Shaping a Minibinder for Repressor Protein CI

The target is repressor protein CI, or possibly one domain of it. Its site spans helices and adjoining loops rich in charged and polar side chains, and the 94-residue minibinder meets it with β-strands and loops.

Target sequence: MTNKISFAMRLKKLREQKKLNQTELANLLEVSNGSISKWERGDRQPDYETLERIADIFNVTIDYLLGRSDAKYKSDDSQMSFSTPQEALSFILKQEMVADFGGYDLENMSDDEIMEMADDIADMLKIISRKHK

Starting binder: QLDGGYDVYVDKMTNADGDIVANVTLFDKEDDDVYVIYEFVKAPDGTLSAKVRPTEGDLNNFTDLPVDESLFADLEDMSDEELAALAKKLLAAQ

Every structure and binding effect here is calculated, and none is measured. Each candidate carries one or more swaps in the binder and is compared with the baseline, the best design so far.

1. Say we engineer A16Q and E39H into the binder. Gain, loss, or no real change in binding? Prediction: loss. Loop residue Gln16 keeps alanine's backbone hydrogen bond to target Lys19 and adds packing there. On strand 3, however, His39 only grazes target Thr23, to which Glu39 hydrogen-bonds. That missing bond is a plausible cause, though neither swap is tested alone.

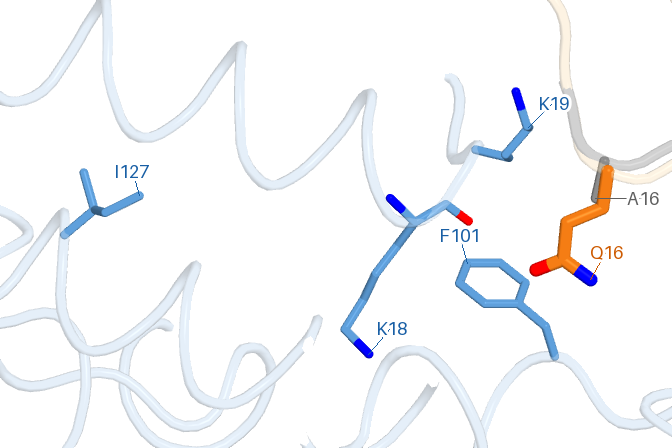
A16Q near target Lys18 and Lys19, with the old side chain gray, the new one orange and target residues blue. These views use one predicted model apiece and draw its polar contacts as dashes; only those that persist from model to model count as bonds in the text.

2. If T14Y, T25E, D32Y and P54H go in, is the complex more or less stable? Prediction: far less stable, with no reliable pose. In the baseline, Thr25 on strand 2 hydrogen-bonds to target Ser37 and loop residue Asp32 pairs with target Arg41, while Thr14 and Pro54 contribute little contact. A longer side chain at 25 or the lost charge at 32 could be responsible.

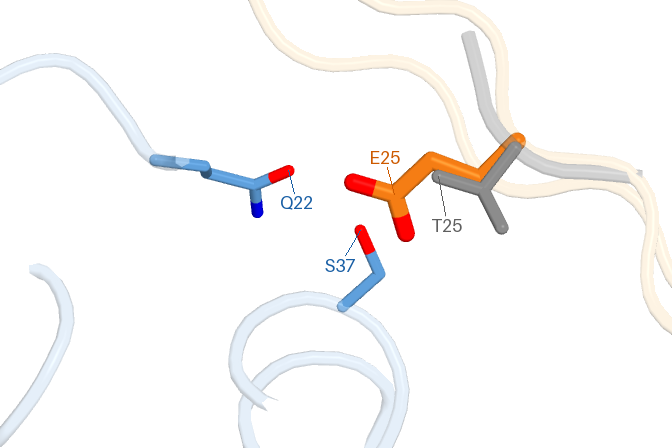
T25E, overlaid on the baseline pose, with target Gln22 and Ser37.

3. Does the M13Y, N23L candidate bind less well than the baseline? Prediction: yes, much less well, and its placement is uncertain. Met13 on strand 1 lies against target Lys19, Leu20 and Asn21, and Asn23 on strand 2 against target Gln22. A rigid ring may fit poorly where flexible methionine sits, and leucine may not suit a polar neighbour.

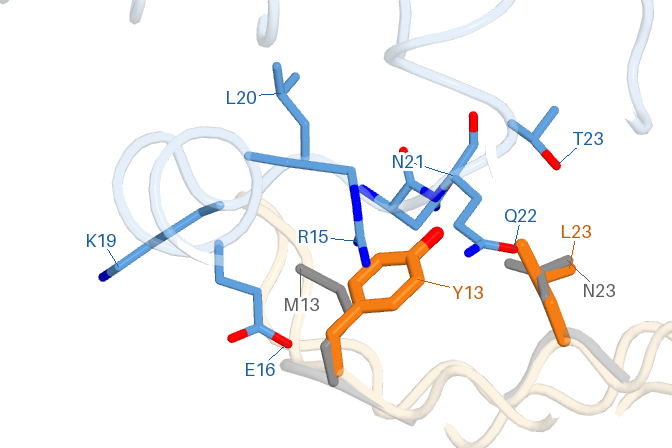
M13Y and N23L, overlaid on the baseline pose, with target Lys19, Leu20, Asn21 and Gln22.

4. True or false: with R53E, the binder no longer binds as well as the baseline. Prediction: false; it binds better. On strand 4, Arg53 merely rests against target Asn33, whereas Glu53 hydrogen-bonds to it. A carboxylate is a good acceptor for an asparagine amide, which probably helps. Elsewhere, binder Asp32 trades its salt bridge with target Arg41 for contacts with Lys38, and binder Tyr35 replaces Val34 against target Gly34. This candidate becomes the baseline.

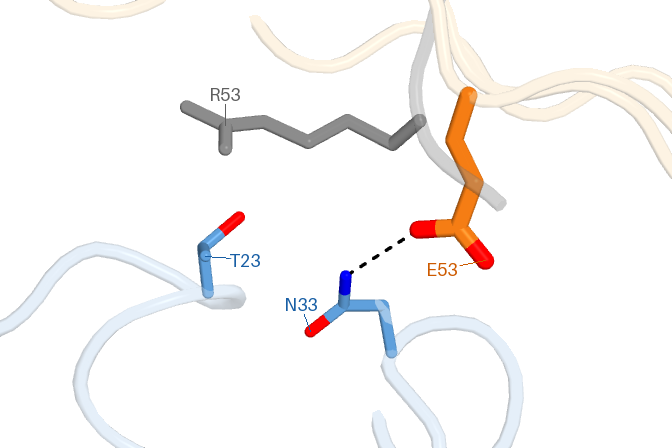
R53E with target Thr23 and Asn33.

5. Following G5D and P54T, how does binding compare with the baseline? Prediction: it improves. Neither loop position 5 nor strand 4 position 54 touches the target steadily, before or after. Binder Asp32 regains its salt bridge with target Arg41 and moves away from the like-charged Asp43, so the benefit may be indirect. Both swaps carry forward.

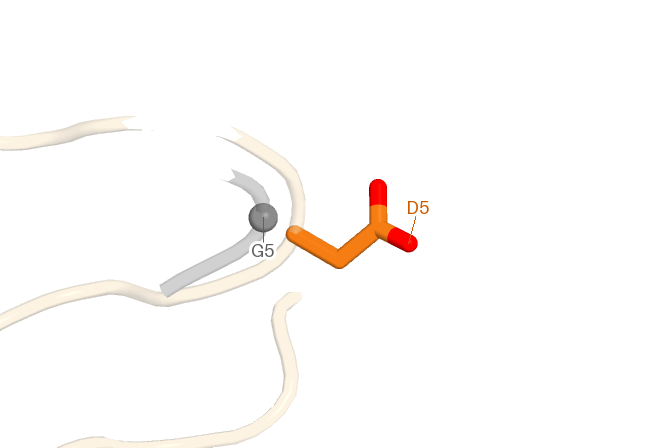
G5D, with no target residue close enough to draw.

6. Say we introduce D5Y, G57P, L59N and F62L. Gain, loss, or no real change? Prediction: gain. Of these loop positions only 62 has a steady contact, with leucine packing on target Thr23 as phenylalanine does. Binder Asn60 actually loses its contacts with target residues 31 to 33, so the contacts do not explain the improvement. All four swaps enter the baseline, where binder Asp32 now pairs with target Arg44.

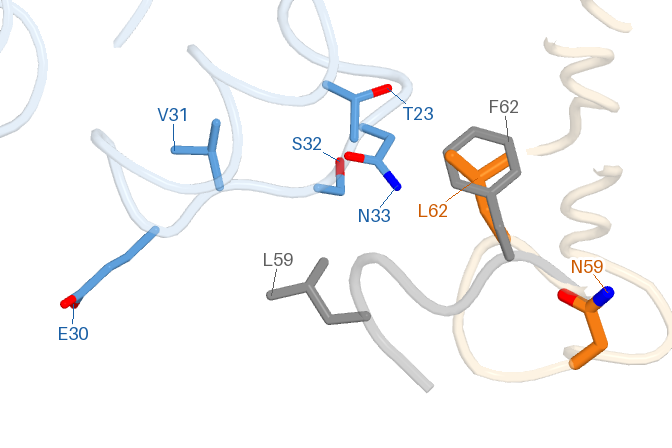
F62L and L59N with target Thr23 and the stretch from Glu30 to Asn33.

7. With M13I and N15S on strand 1, is the complex more or less stable? Prediction: about equally stable. Ile13 keeps methionine's packing on target Lys19 and Asn21 and exchanges Leu20 for Glu16. Ser15 hydrogen-bonds to target Asn21, where Asn15 bonds to Glu24. Similar chemistry seems to buy equivalent contacts, and the baseline stays.

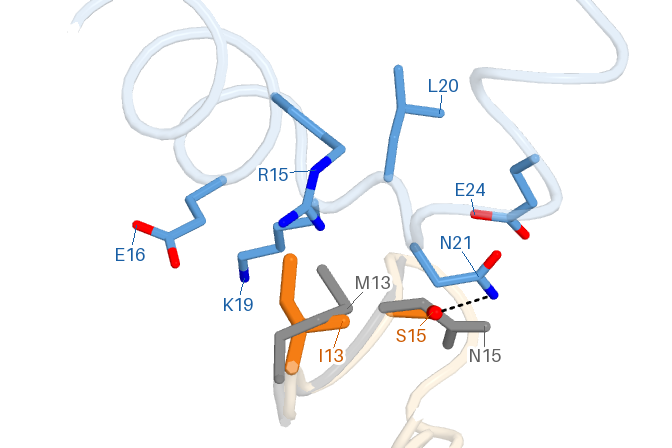
M13I and N15S with target Glu16, Lys19, Asn21 and Glu24.

8. Does a candidate with Y9Q, M13Y, F27W and D33E bind less well than the baseline? Prediction: yes, far less well, with no trustworthy pose. Tyr9 on strand 1 covers target Ser37, Glu40 and Arg41, and Phe27 on strand 2 covers Ser37, Lys38 and Arg41. Removing one ring and enlarging the other may spoil this patch. The swaps also alter Met13 and lengthen loop residue Asp33, the partner of target Lys38, so blame cannot be assigned.

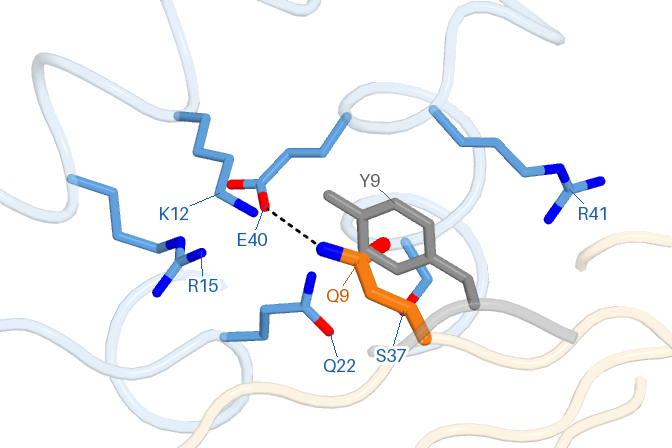
Y9Q with target Ser37, Glu40 and Arg41.

9. True or false: Y9I, N15P, A16G and V21M leave the binder worse off than the baseline. Prediction: true, by a wide margin, and no convincing complex emerges. Isoleucine lacks Tyr9's flat face, and methionine is longer than Val21, which touches target Asn21 from strand 2. Proline at 15 cannot make asparagine's bond to target Glu24 and, together with glycine at 16, could disturb the backbone that bonds to target Lys19.

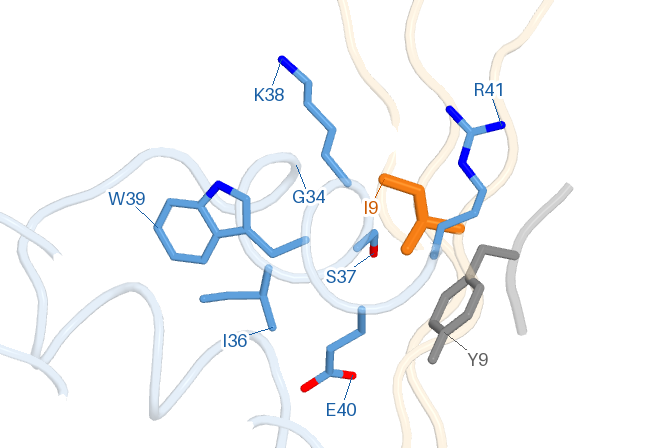
Y9I, overlaid on the baseline pose, with target Ser37, Glu40 and Arg41.

10. Following D7N, D11E, M13L and E39Y, how does binding compare? Prediction: it is much worse, and the pose is unresolved. On strand 1, Asp7 forms a salt bridge with target Arg41, and Asp11 with Lys12 and Arg15. The swaps neutralize the first acid, lengthen the second, reshape Met13 and replace the glutamate bonded to target Thr23. Any of these could contribute.

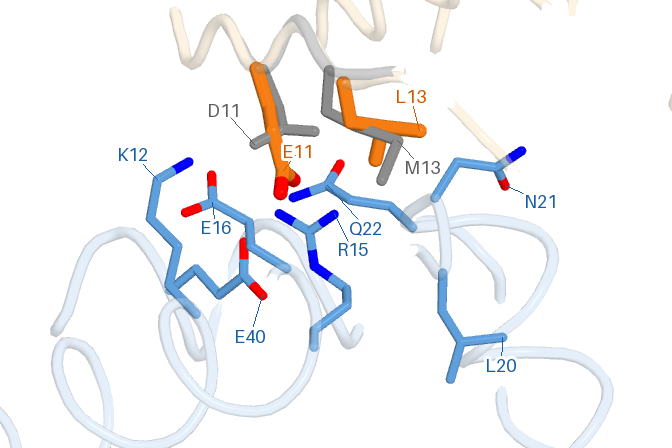
D11E and M13L, overlaid on the baseline pose, with target Lys12, Arg15, Leu20 and Asn21.

11. Say we make Y9Q, D11E, A16N and D32N. Gain, loss, or no real change? Prediction: a large loss. Glu11 keeps the salt bridges to target Lys12 and Arg15, and Asn16 adds bonds to the backbone of target Lys18 and Lys19. But Gln9 replaces tyrosine's broad packing with a bond to the target Ser37 backbone, and Asn32 gives up target Lys38 and Arg44. Binder Tyr35 also leaves target Gly34. Extra hydrogen bonds apparently cannot repay the lost packing and charge pairing.

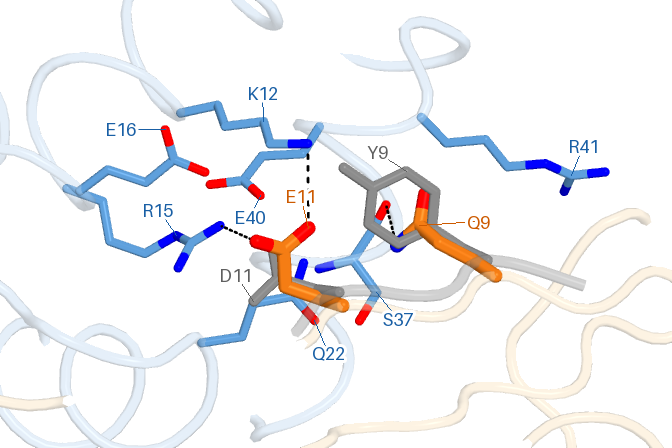
D11E and Y9Q with target Lys12, Arg15, Ser37, Glu40 and Arg41.

12. If Y9W, V21Y, N23T and D32Y go in, is the complex more or less stable? Prediction: much less stable. Trp9 and Tyr21 keep their predecessors' partners, and position 23 stays marginal. Tyr32 hydrogen-bonds to target Arg41 but forfeits the Arg44 salt bridge. Binder Asn15 and Ala16 also lose their bonds to target Glu24 and Lys19, suggesting that the added bulk shifts the fit.

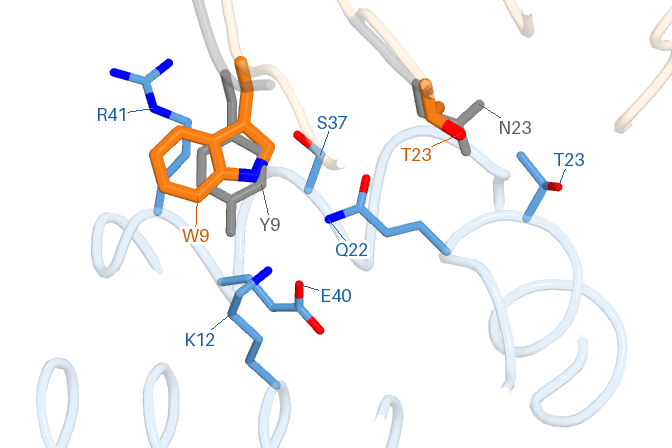
Y9W and N23T with target Gln22, Ser37, Glu40 and Arg41.

13. Does the E53L candidate bind less well than the baseline? Prediction: yes, far less well, with no dependable pose. Glu53 both packs on target Asn33 and hydrogen-bonds to it, and leucine's side chain cannot make that bond. Since glutamate also outperforms arginine here, the position appears to favor a hydrogen-bond acceptor, a negative charge, or both.

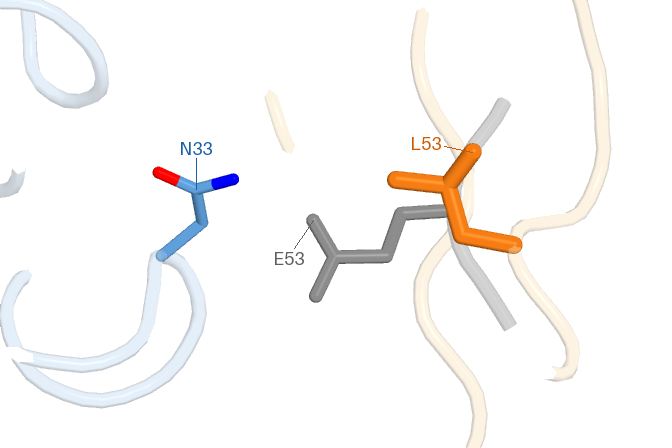
E53L, overlaid on the baseline pose, with target Asn33.

14. True or false: with M13F, T14W, V21L and F27L, binding falls below the baseline. Prediction: true, and sharply, leaving the placement in doubt. The first three swaps add bulk where the binder faces target Lys19 to Asn21, and the last removes the ring lying on target Lys38 and Arg41. Hydrophobicity alone seems a poor substitute for matching shape.

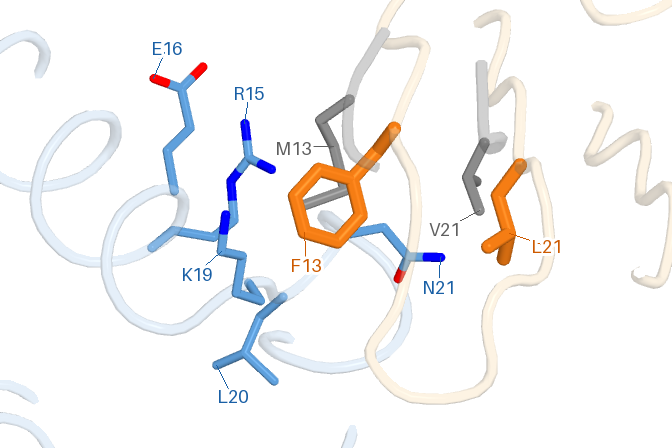
M13F and V21L with target Lys19, Leu20 and Asn21.

15. Following Y9N, D11Q, M13E and D32Q, how does the binder compare? Prediction: it binds far worse, without a credible pose. Small or charged polar groups replace the packing residues Tyr9 and Met13, while neutral amides replace the acids paired with target Lys12, Arg15 and Arg44. Packing and charge pairing probably both suffer.

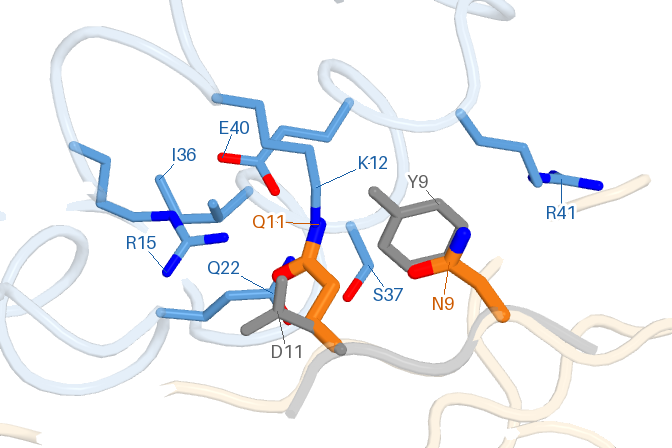
D11Q and Y9N, overlaid on the baseline pose, with target Lys12, Arg15, Ser37 and Arg41.

16. Say we engineer in L62E. Gain, loss, or no real change? Prediction: loss. Leu62 packs on target Thr23, while Glu62 makes no steady contact, even though binder Tyr9 gains hydrogen bonds to target Lys12 and Glu40. Phenylalanine also packs from this loop position, so a nonpolar group likely suits the threonine's methyl better than a charge that prefers water.

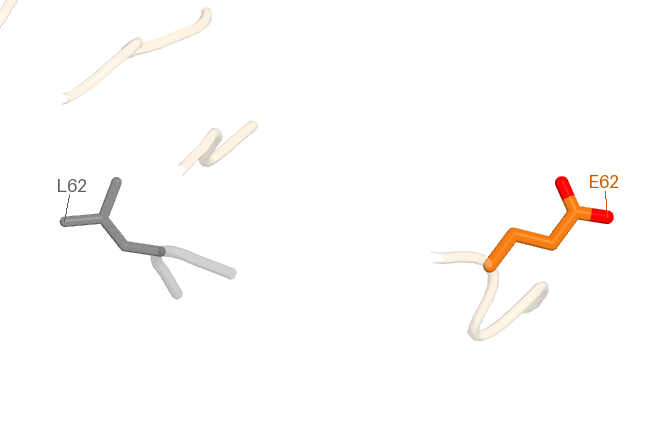
L62E, with the old binder overlaid on the new pose and no target residue close enough to draw.

17. With Y9R, F27M, D33N and N61L, is the complex more or less stable? Prediction: far less stable, and no pose can be trusted. Both rings over target Arg41 disappear, and Arg9 could repel that residue. Asn33 in the binder cannot keep aspartate's salt bridge to target Lys38. Loop position 61 has no steady contact to lose.

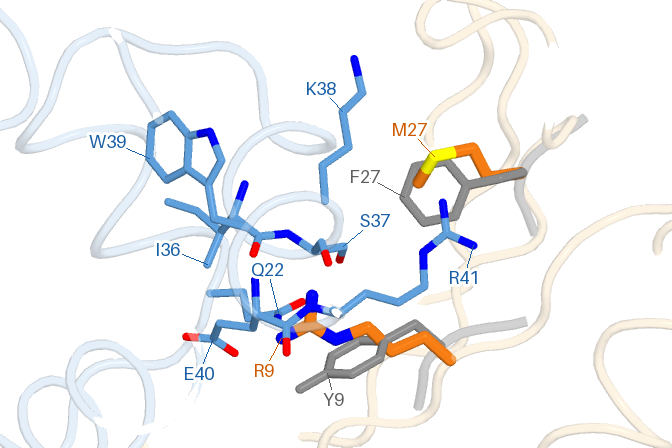
Y9R and F27M, overlaid on the baseline pose, with target Ser37, Lys38 and Arg41.

18. Does a candidate with N15Y, A16D, Y35T and I37H bind less well than the baseline? Prediction: yes, much less well, with its position unsettled. On strand 3, Tyr35 packs on target Gly34 and bonds to its backbone, while Ile37 rests on target Asn33. Threonine may be too short to reach, and histidine may fit differently. The other swaps alter residues bonded to target Glu24 and Lys19, so the cause remains open.

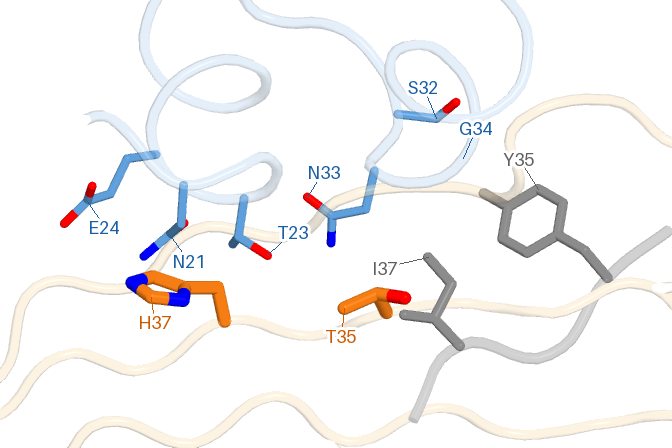
Y35T and I37H, overlaid on the baseline pose, with target Asn33 and Gly34.

The best design overall is candidate 6, which carries G5Y, R53E, P54T, G57P, L59N and F62L relative to the start. It is predicted to bind far better than the starting binder, with a confidently modelled interface.

Final binder: QLDGYYDVYVDKMTNADGDIVANVTLFDKEDDDVYVIYEFVKAPDGTLSAKVETTEPDNNNLTDLPVDESLFADLEDMSDEELAALAKKLLAAQ

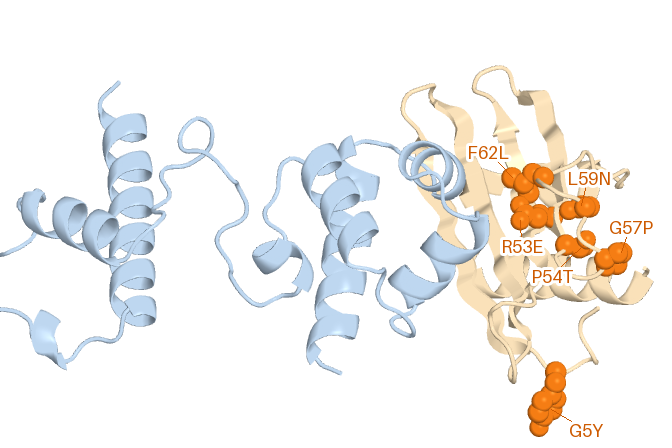
The final complex, with the target pale blue, the binder pale orange and side chains that differ from the start as orange spheres.

What does this target want? The clearest evidence comes from single swaps: the predictions favor glutamate at binder position 53, bonded to target Asn33, and a nonpolar side chain at 62, against target Thr23. Leucine at 53 and glutamate at 62 are best avoided.

The remaining preferences are less certain, because they rest on grouped swaps. The predictions favor keeping Tyr9 and Phe27 over the target helix bearing Ser37 to Arg41, with Tyr35 and Ile37 against target Gly34 and Asn33. Acids at binder positions 7, 11, 32 and 33 meet the target's lysines and arginines. Position 13 suits methionine, or isoleucine alongside Ser15, while compact Val21 rests on target Asn21. Hydrogen bonds from binder Asn15, Thr25, Glu39 and the Ala16 backbone complete the interface. The predictions argue against neutralizing those acids, replacing the rings at 9 and 27, or crowding the target's Lys19 to Asn21 loop with aromatic side chains.